Designing an antibody Fv against a protochlorophyllide reductase subunit B-like domain

The target is a Bacillales protein containing a light-independent protochlorophyllide reductase subunit B-like C-terminal domain. The site is a largely hydrophobic patch of helices and loops with charged edges.

Target sequence: MKWQDESAQLLDELMKPLPVFVRPMAKKSIKSKVEQVAQQAGAEEVNKDHVVRGYIMAAPDKSRAVTALEANQIDLSPYADLLK

Starting heavy and light chains: VH: QVQLQQSDAELVKPGASVKISCKASGYTSTSSQMHWAKQKPEQGLEWIGYININSGSTKYNEKFKGKATLTADKSSSTAYMQLNSLTSEDSAVYFCKRLDGQHWGQGTTLTVSS VL: DIQMTQSPASLSVSVGETVTITCRASENINYGLAWYQQKQGKSPQLLVYAASFLADGVPSRFSGSGSGTQYSLKINSLQSEDFGSYYCQHLSEDSSTFGGGTRLEIK

The predicted pose of the binder on its target:
């Protein structure tokens, strides 16, 4: 599945707070969840919205997810229901 | 698919040594470290140490220094653990695992019996 | 060496209940923690890595949380397949320590 460049960049930035030795496993796992979100939305390409939604699915600790997304200048208002 | 295949169960006498193997197969892109753990019957897990299969460098839990010796064969992607001066306290299942915890060997049962 | 204190040592609970297992580290481990499930006679299976991320194939009723020295695994709406032993593990490139384990039994 094709990824927009800025979406791939966001995923890489979201891996940086994790220990280096788990980042390959985490990236593979989260990428899979992100592609599920994009496919369920009928999209042909992965955009940043799909990345944010897939990341939240993989990181059930909502406060930790909020911290990571805000550090990447993501507007959280569209995701309020997922972050409750 | 990554798989870790360990050598078969061992039945040995006190005072002997044993060498347990762990062969990695399939794709892996994360770490060259092979970690080892001990689990006595009906008990918890203890970390023994690791070996970097590529460089041969090792790190041990202080409790297992002198008991365990870790080696590796890079060409076959196989790690080995030798246990020396065996006693009944060494009777356990021994696991190898990758650093990230995603892949574990099936375990090797060691029974030390007079 | 970092010490990991896991509690409780055992629990007897019914299907459908919510369970929380805790691990306390002797010093800040900065999310360097994994949770495993182990069925009797089997190898441990990864549930949670980096304290709060779910491994592939792990049901969403499992969640990990915590920071610093204090970490938890929560199982919502316990299923019959969730009985077994659970372990936390501190992970770093230099050393590792397992918690003492929690045996989760059906009531």

Numbering runs sequentially along each chain. Binder residues are marked heavy or light, and all others are the target's. Every structure and outcome here is a computer prediction, not a measurement.

How does light S52→A rate, replacing a CDR-L2 serine hydrogen-bonded to R64? Most likely harmful to predicted binding. Alanine touches P60 but cannot make that bond, and light F53 slips off I30 and Y55, so the hydroxyl may help position the loop.

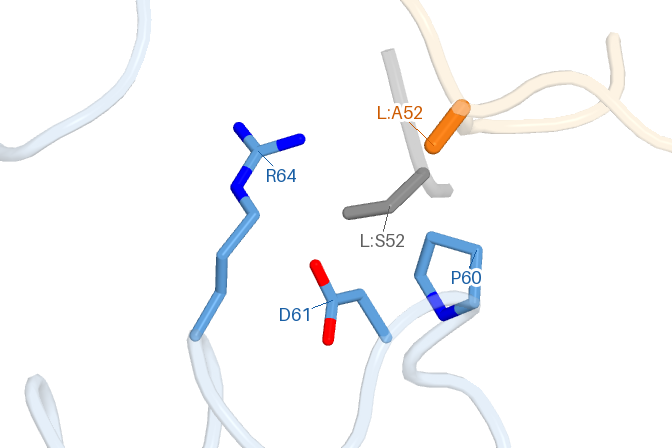
Light S52→A near P60, D61 and R64, with the old side chain gray, the new one orange and target residues blue. Only one of the repeated predictions is pictured each time, with dashes for its possible hydrogen bonds; only those that persist from model to model count as bonds in the text.

Do heavy L99→E and Q102→N, at CDR-H3 positions touching F21 and M25 respectively, help, hurt or neither? They are predicted to hurt. Both contacts persist, but light D56 leaves S29 and light F53 leaves Y55. A charge beside F21 may be costly, though either substitution could be responsible.

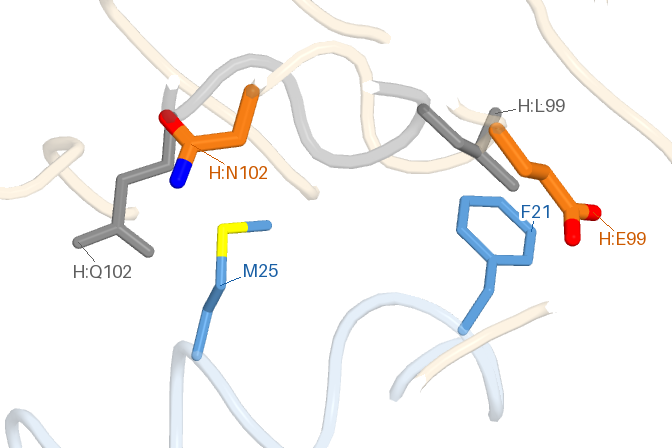
Heavy L99→E and Q102→N with F21 and M25.

In CDR-L2, light F53 rests against L18, I30, Y55 and A59, while light L54 touches P60 and bonds backbone to backbone with A58. How do light F53→Y and L54→R alter recognition? Predicted recognition is about unchanged, and neither is kept. Tyrosine meets L18, A26 and P60, while arginine finds no steady partner. New contacts may offset lost ones.

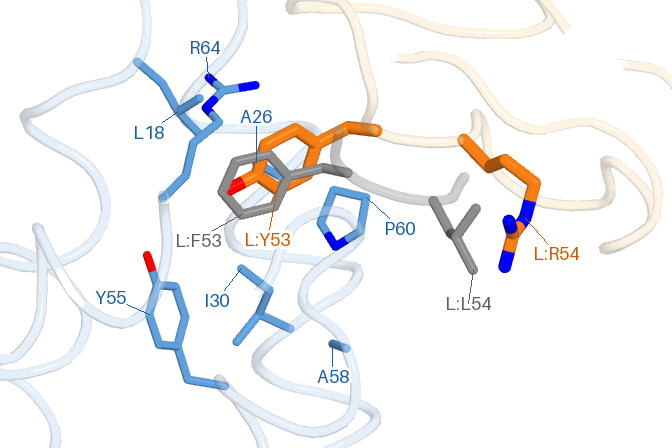
Light F53→Y and L54→R among L18, A26, I30, Y55, A58 and P60.

Heavy L99 touches F21, and framework residue light Y49 covers V22, M25 and A26. Do heavy L99→T and light Y49→F tighten or loosen binding? Loosen it, by the prediction. Threonine still meets F21, while phenylalanine trades V22 for S29. Either leucine's hydrophobic bulk or tyrosine's hydroxyl may be missed.

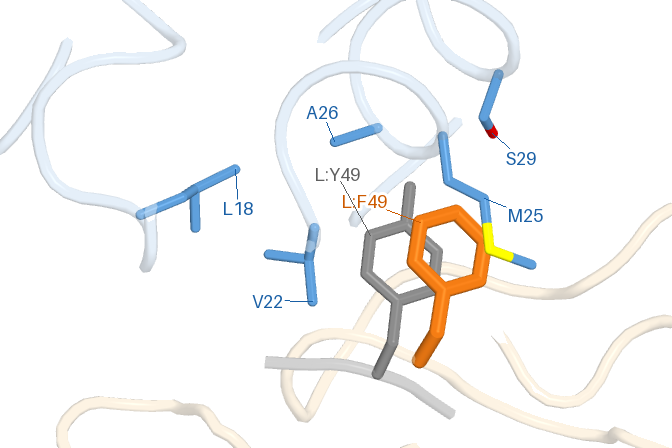
Light Y49→F beside V22, M25, A26 and S29.

Is light S52→N, again replacing the serine bonded to R64, affinity-enhancing, reducing or neutral? It is predicted to reduce affinity. Asparagine keeps the bond and also touches D61, suggesting that size matters here as well as hydrogen bonding.

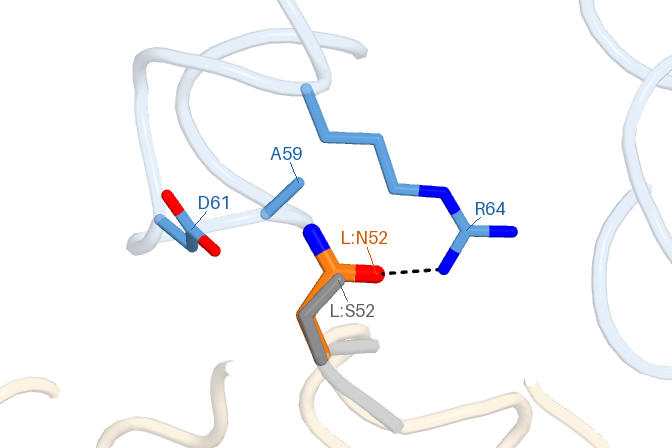
Light S52→N with A59, D61 and R64.

How does light A51→G rate, at a CDR-L2 position that only grazes R64? Most likely beneficial in the model, and it becomes the running best. Glycine also just grazes R64, so contacts do not explain the gain; added backbone freedom might.

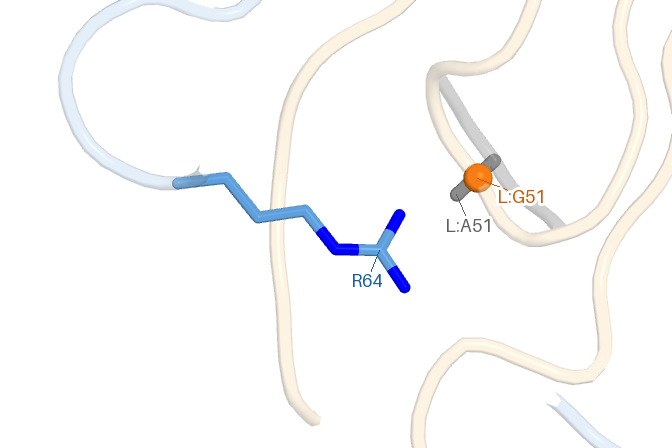
Light A51→G near R64.

Light G32 in CDR-L1 scarcely reaches P19, so does light G32→Y help or hurt? It is predicted to help, and joins light G51 in the running best. The ring lies against P19 and F21, probably covering hydrophobic surface that glycine leaves open.

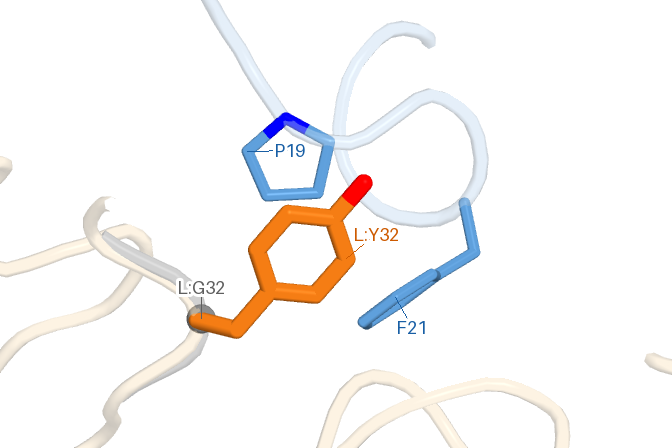
Light G32→Y with P19 and F21.

Light F53 now touches R64 as well, and light S92 in CDR-L3 brushes F21. How do light F53→Q and S92→T alter recognition? Predicted recognition worsens sharply. Glutamine retains only L18, light L54 loses A58 and P60, and the light D56 salt bridge to K33 breaks. Threonine still just brushes F21, making the lost ring the likelier cause.

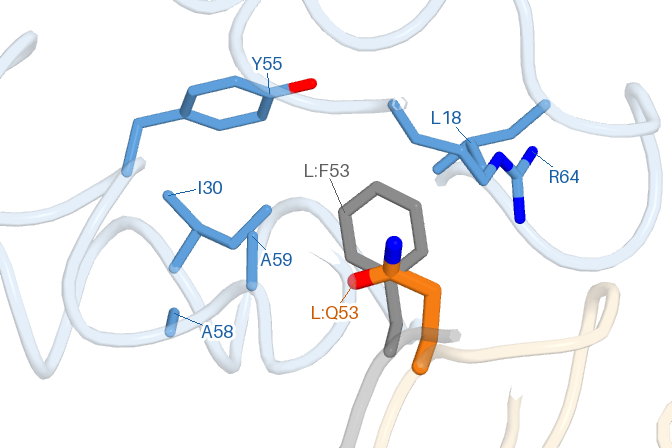
Light F53→Q among L18, I30, Y55, A58, A59 and R64.

With light S52→D in place of the hydroxyl bonded to R64, is binding tightened or loosened? Loosened, the model suggests. Aspartate forms a salt bridge with R64 but sits close to the similarly charged D61. Repulsion may add to the size problem suspected with asparagine.

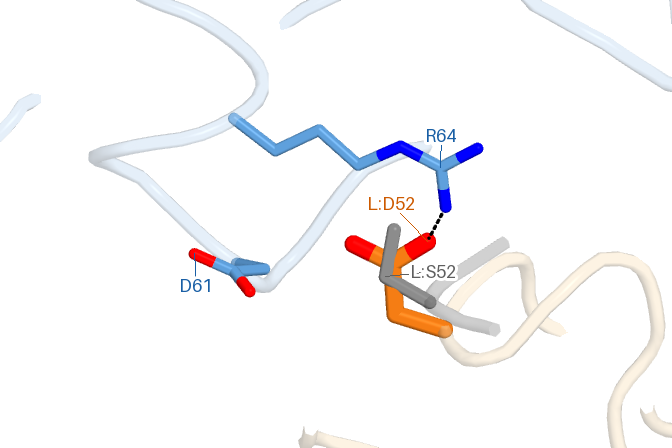
Light S52→D with D61 and R64.

Light F53 occupies the patch around L18 and I30, and light L91 in CDR-L3 leans on F21. What do light F53→Q and L91→R do to affinity? Predicted affinity falls steeply, and the model cannot place the binder reliably. Both substitutions put polar groups at hydrophobic contacts, a plausible cause, though their shares cannot be separated.

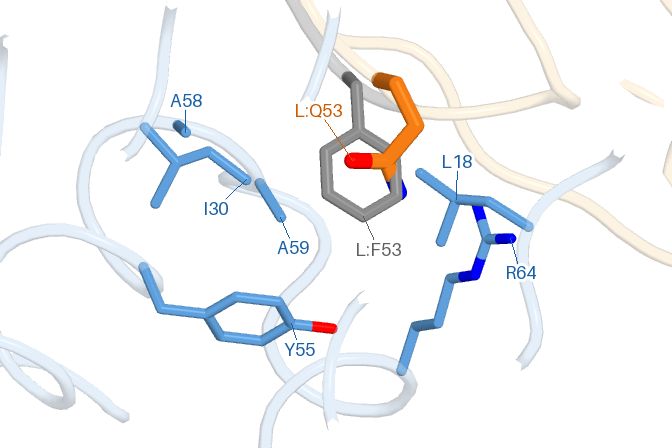
Light F53→Q, overlaid on the earlier design's pose, with L18, I30, Y55, A58, A59 and R64.

How does heavy Q102→Y rate, replacing a glutamine against M25? The prediction is that it does harm. Tyrosine still touches M25, but light L46 no longer does, so the ring may crowd this shared spot.

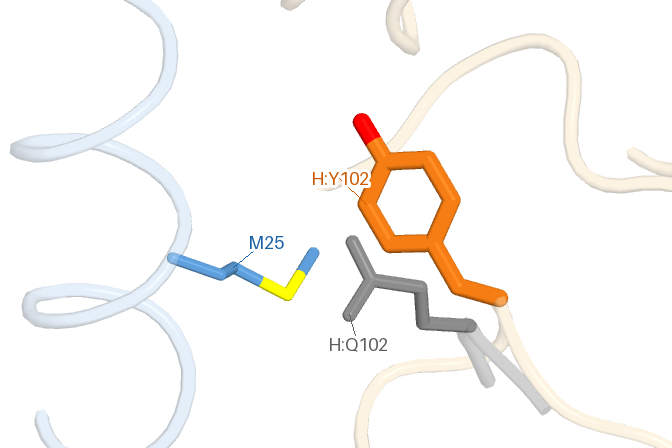
Heavy Q102→Y beside M25.

Heavy D100 in CDR-H3 also touches M25, so does heavy D100→W help or hurt? It is predicted to hurt badly. Tryptophan meets P19, F21 and V22 instead, while light D56 loses S29 and K33. Its bulk may shift the binder at the expense of contacts elsewhere.

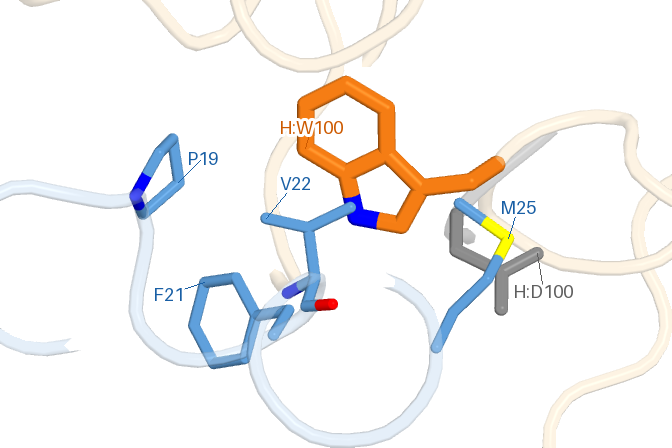
Heavy D100→W with P19, F21, V22 and M25.

How is recognition altered by heavy Q102→I and light S92→A, where the old residues touch M25 and graze F21 respectively? It becomes much worse in the model. Isoleucine keeps M25, but heavy D100 loses it, and alanine has no lasting contact. Branching may disturb the CDR-H3 fit, although neither substitution is isolated.

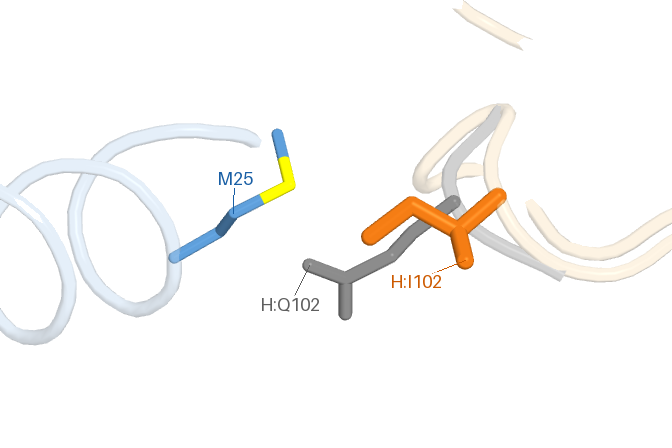
Heavy Q102→I beside M25.

Does light Y49→M, replacing the ring over V22, M25 and A26, tighten or loosen binding? Predicted binding loosens greatly, and no dependable pose emerges. A flexible side chain probably cannot replace tyrosine's broad, flat face against this helix.

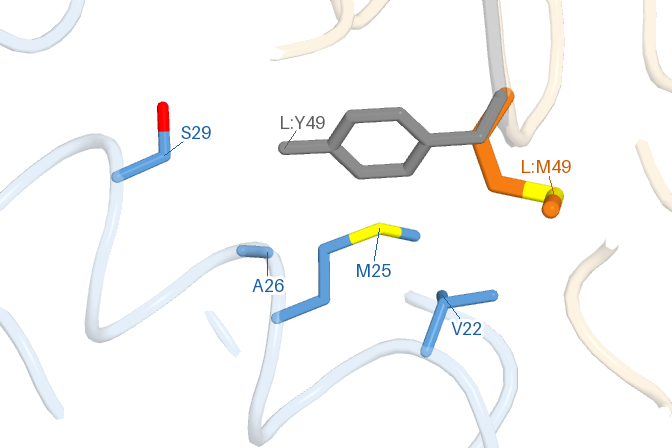
Light Y49→M, overlaid on the earlier design's pose, with V22, M25, A26 and S29.

Light F53 touches L18, I30, Y55, A59 and R64, while light S92 skims F21. How do light F53→W and S92→T affect affinity? They are predicted to enhance it, and both enter the running best. Tryptophan leaves R64 but adds A26, A58 and P60. Light Y49 gains a hydrogen bond to the A26 backbone, though light L54 loses A58 and P60. Threonine still only skims F21, so the larger ring is the likely, but unproven, contributor.

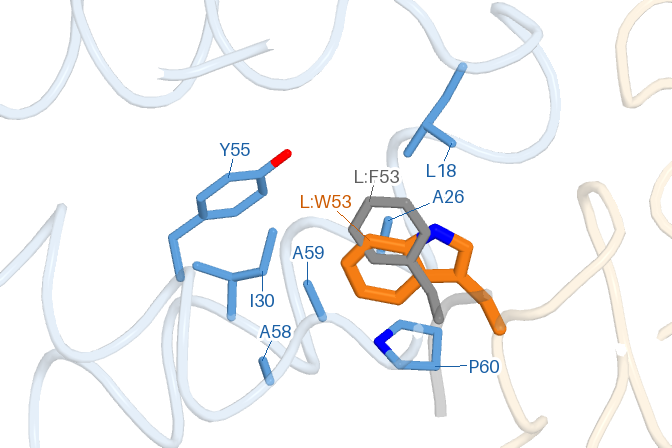
Light F53→W among L18, A26, I30, Y55, A58, A59 and P60.

How does light Y31→M rate, replacing a CDR-L1 ring against R64? Most likely neutral in the model, and it is not kept. Methionine holds the contact, while light A50 and S52 lose their hydrogen bonds to R64. Those bonds may therefore matter less than serine's fit, at least in this design.

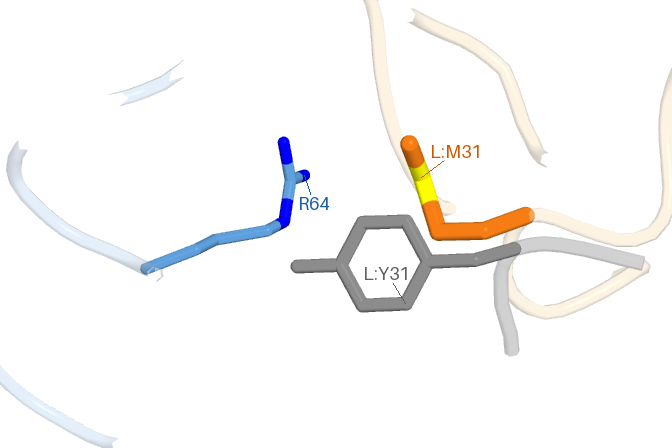
Light Y31→M beside R64.

Does light L91→F, replacing a leucine against F21, help or hurt? It is predicted to hurt. Phenylalanine touches the same residue, so the contacts give no explanation; the space may simply suit leucine better.

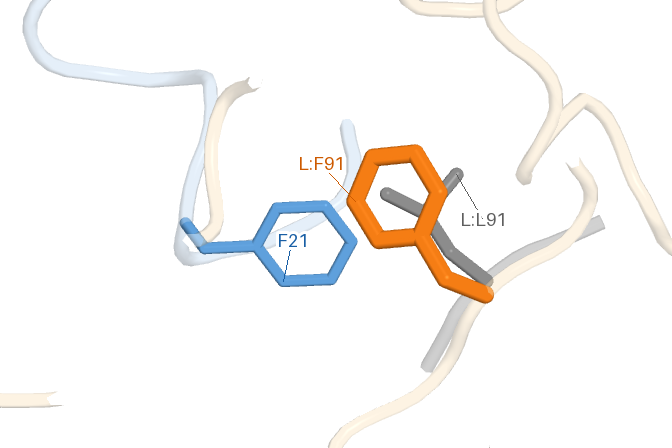
Light L91→F beside F21.

The overall best design carries light G32→Y, A51→G, F53→W and S92→T. Its predicted binding is far better than that of the starting design, and its interface is modelled with confidence.

Final sequences: VH: QVQLQQSDAELVKPGASVKISCKASGYTSTSSQMHWAKQKPEQGLEWIGYININSGSTKYNEKFKGKATLTADKSSSTAYMQLNSLTSEDSAVYFCKRLDGQHWGQGTTLTVSS VL: DIQMTQSPASLSVSVGETVTITCRASENINYYLAWYQQKQGKSPQLLVYAGSWLADGVPSRFSGSGSGTQYSLKINSLQSEDFGSYYCQHLTEDSSTFGGGTRLEIK

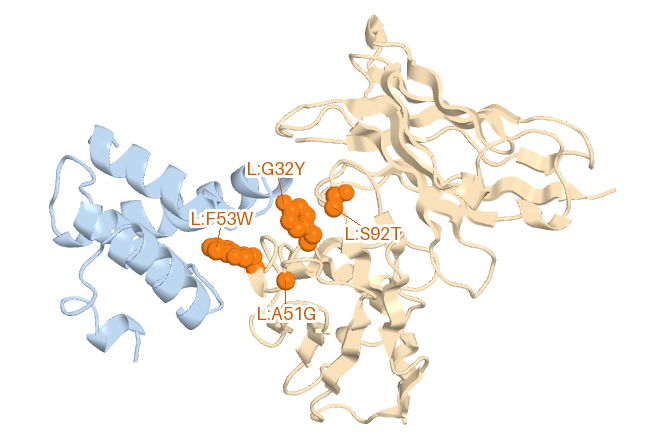
The final complex, with the target pale blue, the binder pale orange and side chains that differ from the start as orange spheres.

For this target, the predictions favor aromatic side chains at three light positions: tryptophan at 53 against L18, I30, Y55 and their neighbours, tyrosine at 49 over V22, M25 and A26, and tyrosine at 32 against P19 and F21. Near R64 they favor small residues, glycine at light 51 and serine at light 52, while light 31 tolerates methionine. Around F21 and M25 they favor keeping light L91 and heavy L99, D100 and Q102.

They disfavor extra aromatic bulk at light 91 and heavy 100 and 102, a negative charge beside D61, and loss of the ring at light 49. Designs with glutamine at light 53, or with polar residues replacing the leucines against F21, also fare worse, though those substitutions appear only alongside others.